# A nanobody against a DUF2007 domain-containing protein

This site posed a problem of mixed chemistry. Its strands placed greasy side chains beside charged ones, and next to them lay a glycine-rich loop that offered mostly bare backbone and a tryptophan. A binder had to cover the nonpolar surface without stranding the polar groups in between.

The target was a DUF2007 domain-containing protein from the Terrabacteria group, possibly just one domain of it: MSDDIVFLMSAPNEPMARFWEQVLSDEGIPALVRPGGPGAGGWGSVATFAHDLFVRQSDLERAREIVADDDDQDVADP

The starting binder was a nanobody (VHH): QVQLVESGGGLVQAGGSLRLSCAASRRDFSIYVMAWFRQAPGKEREFVAKIKWNDGGTTYGDSVKGRFTISRDNAEYLVYLQMDSLKPEDTAVYYCAADVIYMRDDELEADYYWGQGTQVTVSS

Here is the predicted structure of the unmutated complex.
């Protein structure tokens, strides 16, 4: 039985999605970037800005902590 | 391998309705998007509708908007196309397609899969 692959987050553009993909890869978490929003699947639209990231279910909670830590770093108690 | 199987095509009078179904043959992958396309003889394949699997978000081609409805059954790995107010110009082979994600060689990958098609014929 395979580990399920699940949605992690939507990034506002491809460079941000690739940034998070690299951050997760550096932590040993495989991730996949796909066109998101109205451009999901690349069908029915030629333009897409948002990109979705996917990870294994077994990595989901750890991946969420990694991306939340970077987002929360500016708001954490100094 | 993922195999997609369409059903529900046939002959219908203009103004009538048909419901197409598409079933995925395997469950060891994650669906990201499922879609319907159509191709009339001598024409290029035309986008009809798509649905994001996780949130149900839909997009429709301009020629079918308001008349066709795409839907899904997540548990059974099924996607449907309800076609209402059918016109002779809707006559085509309708194809199901899927954008799926899976693990290969310790990496996540995506692929597109296509069904073999089901004929829809709308008579005047």
């Amino acid at each position: 039985m395979s580990d399920d692959i699940v949605f992690l987050m939507s990034a506002p553009n491809e460079p941000m999605a690739r940034f998070w993909e690299q951050v997760l890869s550096d932590e040993g978490i495989p991730a996949l970037v796909r066109p998101g929003g109205p451009g999901a699947g690349g069908w029915g639209s030629v333009a897409t800005f948002a990109h979705d990231l996917f990870v294994r279910q077994s990595d989901l909670e750890r991946a969420r902590e990694i991306v939340a830590d970077d987002d929360d770093q500016d708001v954490a108690d100094p | 391998q993922v195999q997609l199987v369409e059903s529900g095509g046939g002959l219908v009078q203009a103004g009538g309705s048909l419901r197409l179904s598409c079933a995925a043959s395997r469950r060891d992958f994650s669906i990201y998007v499922m879609a319907w396309f159509r191709q009339a003889p001598g024409k290029e394949r035309e986008f009809v509708a798509k649905i994001k699997w996780n949130d149900g978000g839909t997009t429709y081609g301009d020629s079918v908007k308001g008349r066709f409805t795409i839907s899904r059954d997540n548990a059974e790995y099924l996607v449907y196309l309800q076609m209402d107010s059918l016109k002779p110009e809707d006559t085509a082979v309708y194809y199901c397609a899927a954008d799926v994600i899976y693990m290969r060689d310790d990496e996540l990958e995506a692929d597109y899969y296509w069904g073999q098609g089901t004929q829809v014929t709308v008579s005047s």

All structures and binding effects described here came from prediction, and none was measured. Numbering ran sequentially along each chain, without an antibody scheme. Each step made one or more swaps in the baseline, meaning the best design up to that point, and was compared with it. Swaps always refer to the binder.

## CDR1 and the strand face

Step 1 was Y32L. In CDR1, the binder's Y32 lay against target R34, P35, A40, D52 and F54, with hydrogen bonds to the D52 side chain and the P35 backbone. The predicted effect was negative. No reliable pose emerged, so the leucine's contacts were unknown. Its branched side chain may have fitted poorly in a space that had held a flat ring.

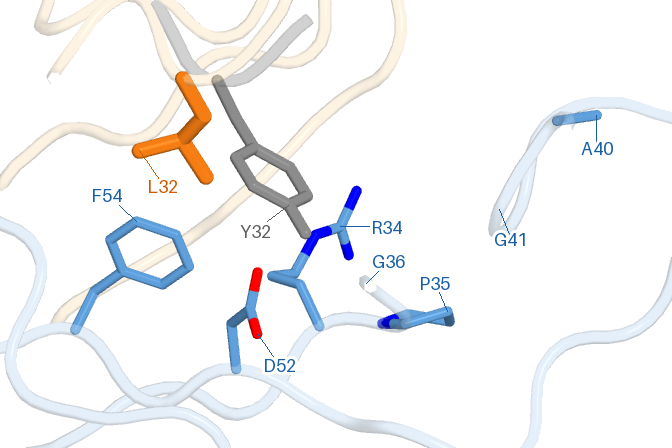
Y32L near target R34, P35, D52 and F54, with the old side chain in gray, the new one in orange and target residues in blue. Each close-up shows one of several predicted models, with close polar atoms joined by dashes; the description keeps to bonds found in a majority of the models.

Step 2, Y32F, removed only the hydroxyl from the same hydrogen-bonded tyrosine. The design ranked about level, and the baseline was retained. F32 still met target R34, D52 and F54, but without the hydrogen bonds or the contacts with P35 and A40. Binder V33 also lost target G41, and binder L108 lost target P30. The tyrosine's hydrogen bonds apparently brought little net benefit, perhaps because those groups could bond to water equally well.

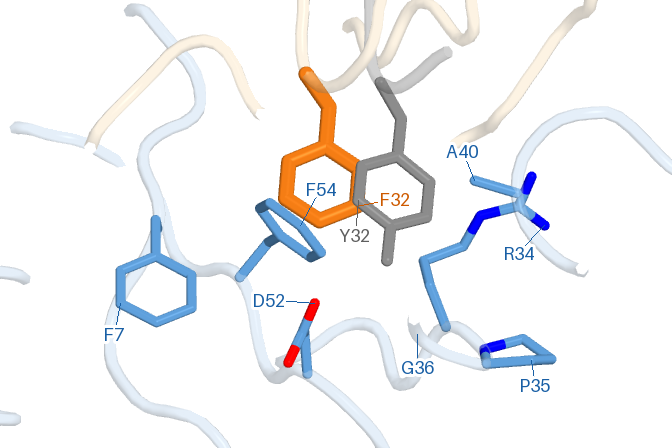
Y32F beside target R34, P35, D52 and F54.

Step 3 combined Y32N/V33P/L108F/A110Y. Besides replacing Y32, it altered V33, which touched target A40, G41 and W43, and two CDR3 residues: L108, set among target I5, P30, A31, L32 and V55, and A110, against target R34. The combination ranked worse and could not be placed with confidence. Larger rings might have crowded the strand face, or proline might have strained CDR1, but the swaps could not be judged separately.

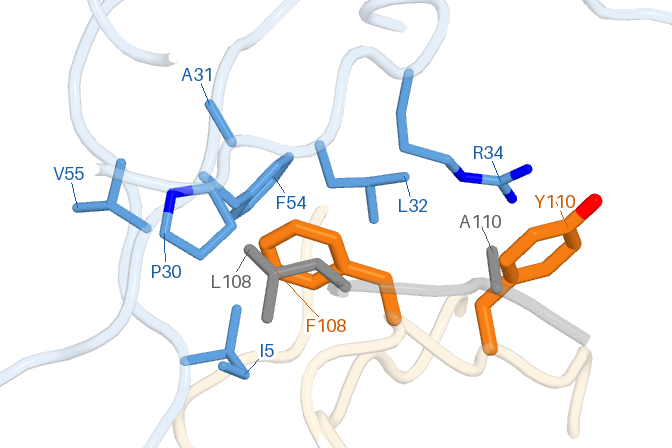
L108F and A110Y with target I5, P30, L32, R34 and V55.

In step 4 the swap was S30T. Binder S30 rested on target I5 and hydrogen-bonded to its backbone. The predicted effect was neutral, and serine stayed. Threonine made the same interactions, which suggested that either small hydroxyl side chain would serve and that the extra methyl had little to add.

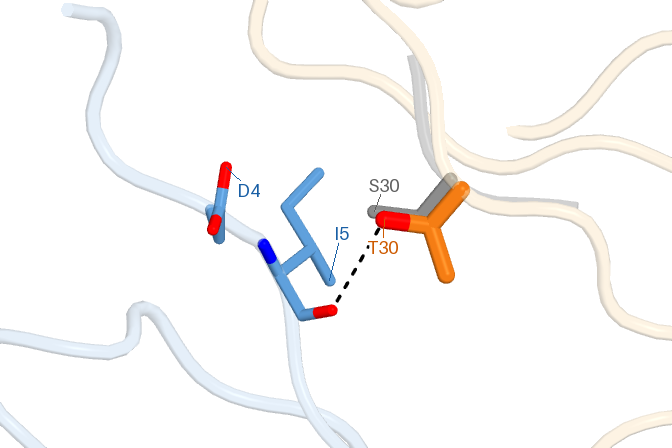
S30T next to target D4 and I5.

Step 5 tried Y32S, taking away the ring that spanned target R34, P35, A40, D52 and F54. This design ranked better and became the baseline. S32 touched only R34 and F54, and the pose shifted. Binder I101 gained target R34, while binder V33 left A40 and G41 and framework residue F47 left W43.

A small polar residue may have let the nanobody settle in a way that the larger side chains did not allow. Size alone was not a sufficient rule, since leucine was smaller than either aromatic yet ranked worse than both.

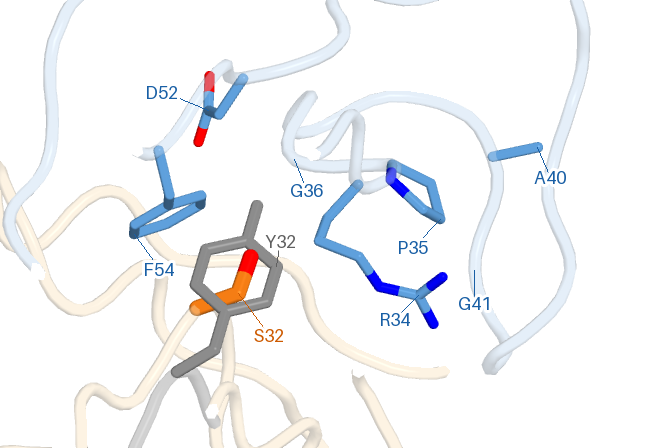
Y32S with target R34, P35, A40, D52 and F54.

## CDR3 along the strands

Step 6 paired A98V/Y102A. Both positions were peripheral, with binder A98 only grazing target W43 and binder Y102 grazing target I5. The pair had a negative predicted effect. The new residues remained just as marginal, so the contacts did not explain the result. A change in the shape of CDR3 was possible, from either swap.

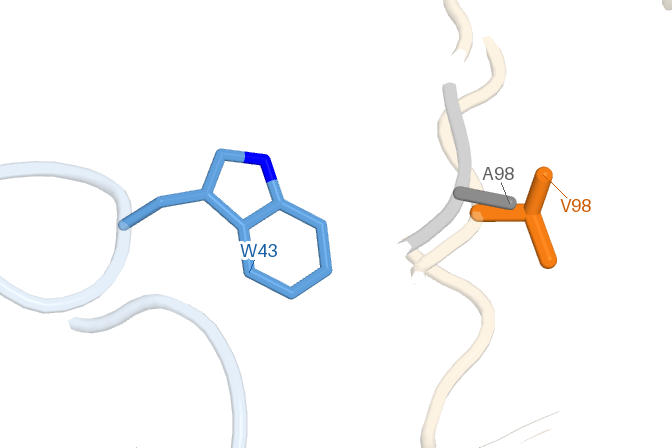
A98V near target W43.

Step 7 made Y102D on its own, replacing the tyrosine that brushed target I5. It ranked worse than the baseline. D102 had no persistent contact with the target, although binder D106 gained a backbone hydrogen bond to target R56. The tyrosine may have supported the loop's conformation, or the added negative charge may have been unwelcome beside an already acidic stretch of CDR3.

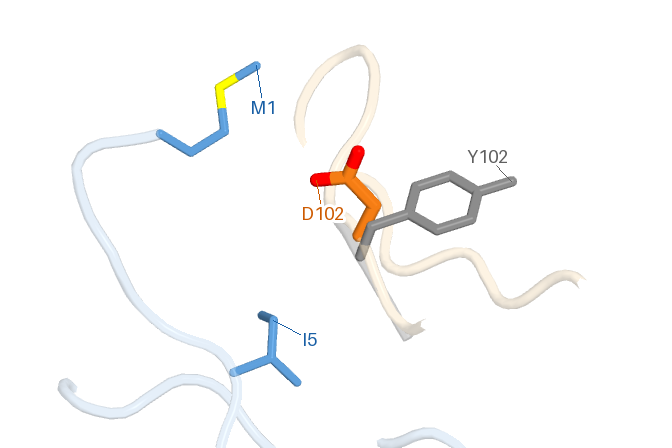
Y102D near target M1 and I5.

Step 8, M103A, trimmed a methionine that lay against target R56. The ranking was essentially unchanged, and methionine was kept. A103 only skimmed target I5 and R56, while binder D105 picked up a backbone hydrogen bond to R56. Either the methionine's packing was worth little or the new bond made up for it.

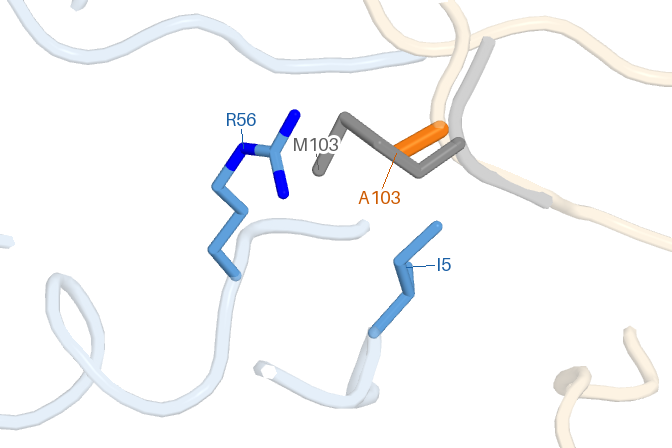
M103A with target I5 and R56.

## Around the target's tryptophan and charged residues

Step 9 introduced D99P. Binder D99, in CDR3, formed a salt bridge with target R34 and also lay against target W43. The predicted effect was strongly negative, and no dependable pose was found. Proline both removed the charge and restricted the backbone, and either could have disrupted this part of the interface.

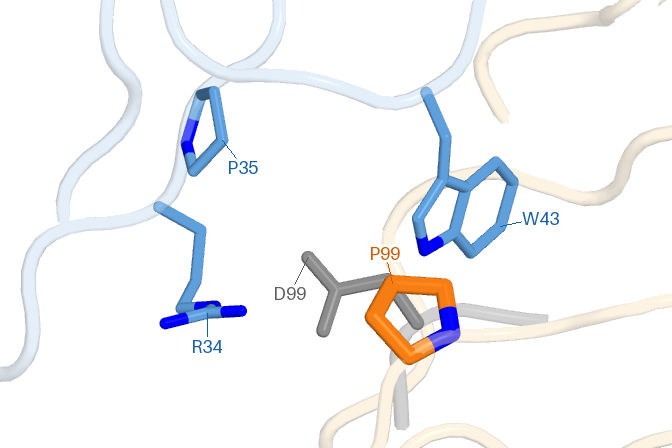
D99P laid onto the earlier design's pose, with target R34, P35 and W43.

Step 10 brought together A35Y/K52H. Binder A35 sat against target W43, and binder K52, in CDR2, formed a salt bridge with the target's D52. The design ranked far worse, with no trustworthy placement on the target. Tyrosine could have filled space needed by the tryptophan, while histidine, shorter than lysine and mostly uncharged at neutral pH, could have lost the salt bridge. The step did not distinguish these explanations.

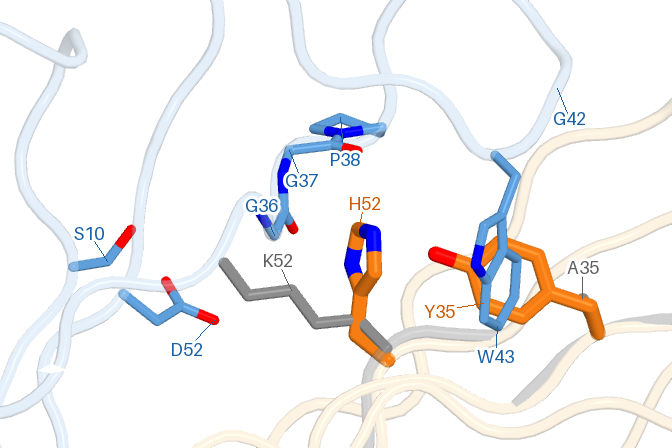
K52H and A35Y laid onto the earlier design's pose, with target G42, W43 and D52.

Step 11 returned to the aspartate that paired with target R34 and touched W43, this time with D99S. Again the predicted effect was large and negative, and the pose was uncertain. Serine imposed none of proline's backbone restrictions, so the two results together pointed to the loss of the carboxylate. An acid probably mattered here because it balanced an arginine that the binder partly covered.

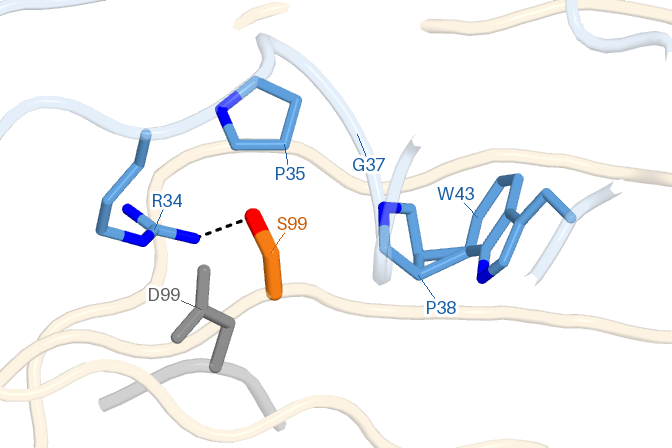
D99S near target R34, P35 and W43.

## CDR2 and the edge of the strands

Step 12 was N54L, at a CDR2 asparagine that rested on target F7. The variant ranked worse. Leucine touched F7 as well, but reached nothing new, and the contacts offered no clear explanation. Asparagine often suits tight turns, so a cost to the loop's shape may have outweighed any benefit of a greasier neighbor for the ring.

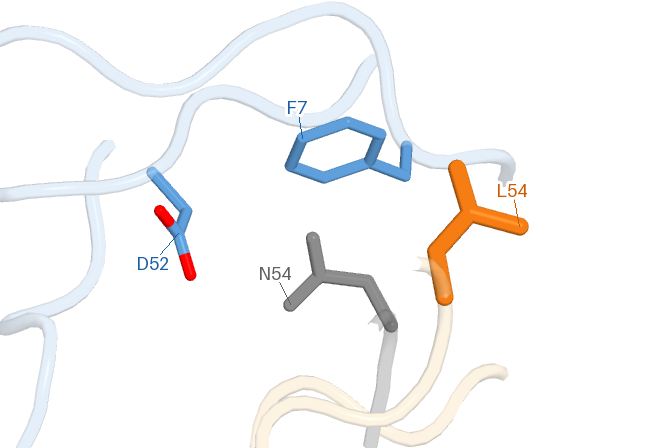
N54L beside target F7 and D52.

Step 13 made K52R, exchanging the lysine in the salt bridge with target D52 for the other strongly basic residue. The predicted effect was positive, and R52 was carried forward. The salt bridge remained. Arginine's longer reach and flat guanidinium group may have met the carboxylate with better geometry. That reading also fitted the poorer result with histidine, although histidine was never tried alone.

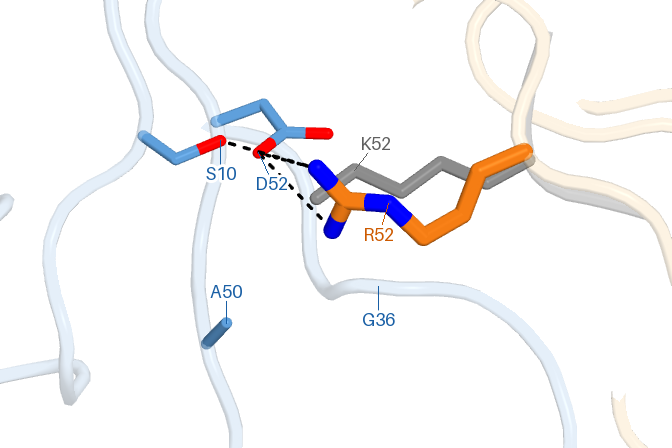
K52R with target S10, G36, A50 and D52.

## CDR3 and the surface facing the glycine-rich loop

Step 14 combined I101L/E109R. Binder I101 lay across target I5, L32, R34 and F54, whereas E109 was barely within reach of target L32. The pair ranked better and entered the baseline. L101 kept the same partners, R109 stayed peripheral, and framework residue F37 lost its contact with target G42. Leucine may have fitted the patch more comfortably, or the charge reversal may have suited a target that was acidic overall. Neither swap could be credited alone.

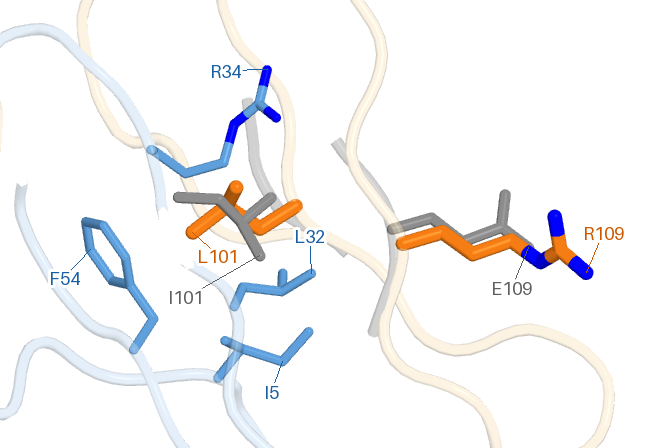
I101L and E109R with target I5, L32, R34 and F54.

Step 15 made V33A/E107K/D111E/Y112I. In the baseline, binder V33 and Y112 both lay against target W43, while E107 and D111 had no lasting target contact. Together the swaps had a positive predicted effect, and all were kept. A33 and I112 still touched W43, and K107 and E111 remained off the target.

The surrounding contacts rearranged. Binder F47 gained target G41, K50 gained W43 and L108 gained V55, while binder L101 lost target L32 and R34, and M103 lost I5. Smaller side chains may have let the tryptophan seat better, and E107K further reduced the binder's negative charge, but the contributions could not be separated.

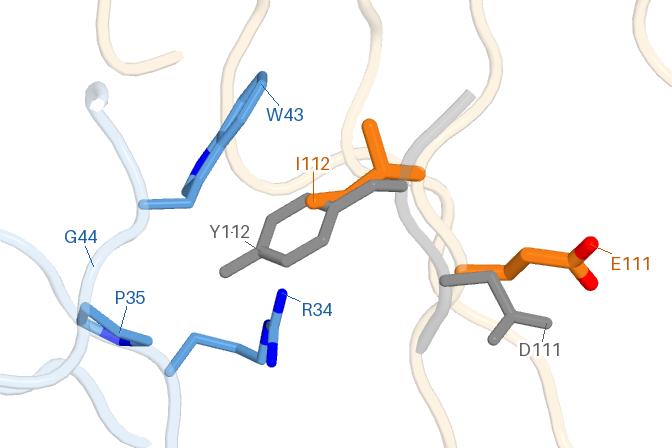
Y112I and D111E near target R34, P35, W43 and G44.

Step 16 paired A35P/Y102S, changing the alanine against target W43 and the tyrosine at the fringe of target I5. The result ranked worse. P35 on the binder made no stable target contact, and S102 only brushed I5. Binder A33 lost W43, and binder F47 traded target G41 and G42 for P38. Proline may have distorted the pocket around the tryptophan, but every design lacking Y102 had ranked worse, so that swap could also have been responsible.

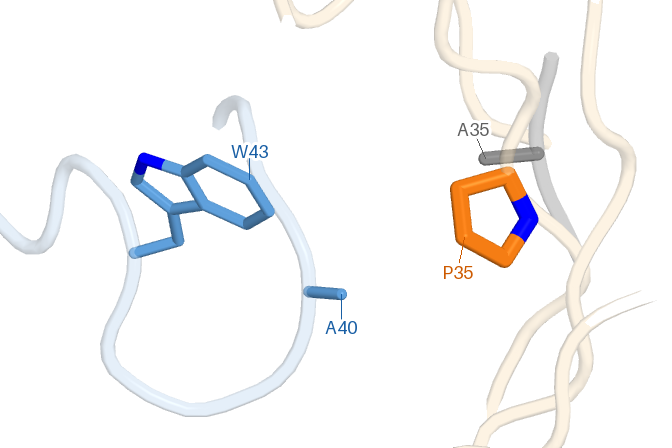
A35P near target A40 and W43.

Step 17, A98M, lengthened a side chain that had only glancing contact with target W43. It ranked about the same, and the baseline stood. Methionine was no more engaged than alanine, suggesting that this side chain pointed away from the tryptophan.

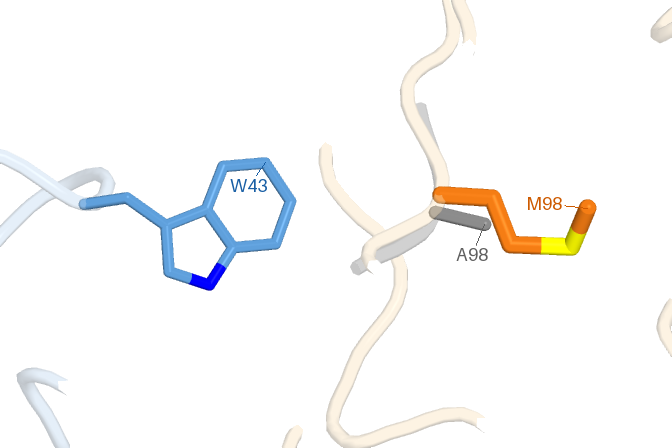
A98M near target W43.

## What the target wanted from a binder

The best design was the one from step 15, carrying Y32S/V33A/K52R/I101L/E107K/E109R/D111E/Y112I. It ranked far better than the start, and its interface was predicted with confidence.

Its sequence was: QVQLVESGGGLVQAGGSLRLSCAASRRDFSISAMAWFRQAPGKEREFVAKIRWNDGGTTYGDSVKGRFTISRDNAEYLVYLQMDSLKPEDTAVYYCAADVLYMRDDKLRAEIYWGQGTQVTVSS

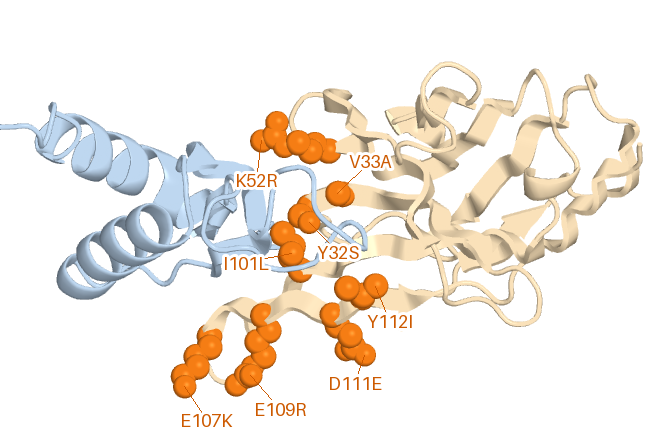
The whole final complex, with the target in pale blue, the binder in pale orange and side chains that differ from the start as orange spheres.

The predictions favored complementary charges on the strands: an aspartate at binder position 99 for target R34, and an arginine at binder position 52 for target D52. They also favored a largely nonpolar pocket for target W43. In the final model it was lined by the small A33, A35 and A97 together with F37, K50, D99 and I112. Binder F47 lay on the neighboring glycines, and K50 hydrogen-bonded to the backbone of target G37 and G42.

Aliphatic side chains covered the greasy strand face, with binder L101 on target I5 and F54 and binder L108 among I5, P30, A31, L32 and V55. Serine was the preferred residue at binder position 32, and either serine or threonine at position 30 could bond to the backbone of target I5. Positions 98 and 103 tolerated the single swaps tried.

Above all, the predictions argued against replacing D99. They also disfavored leucine at binder position 32 or 54 and, despite its slight contact with the target, the loss of Y102. Tyrosine or proline at position 35, histidine at 52 and aromatic residues at 108 and 110 warranted caution, although those were tested only in combinations.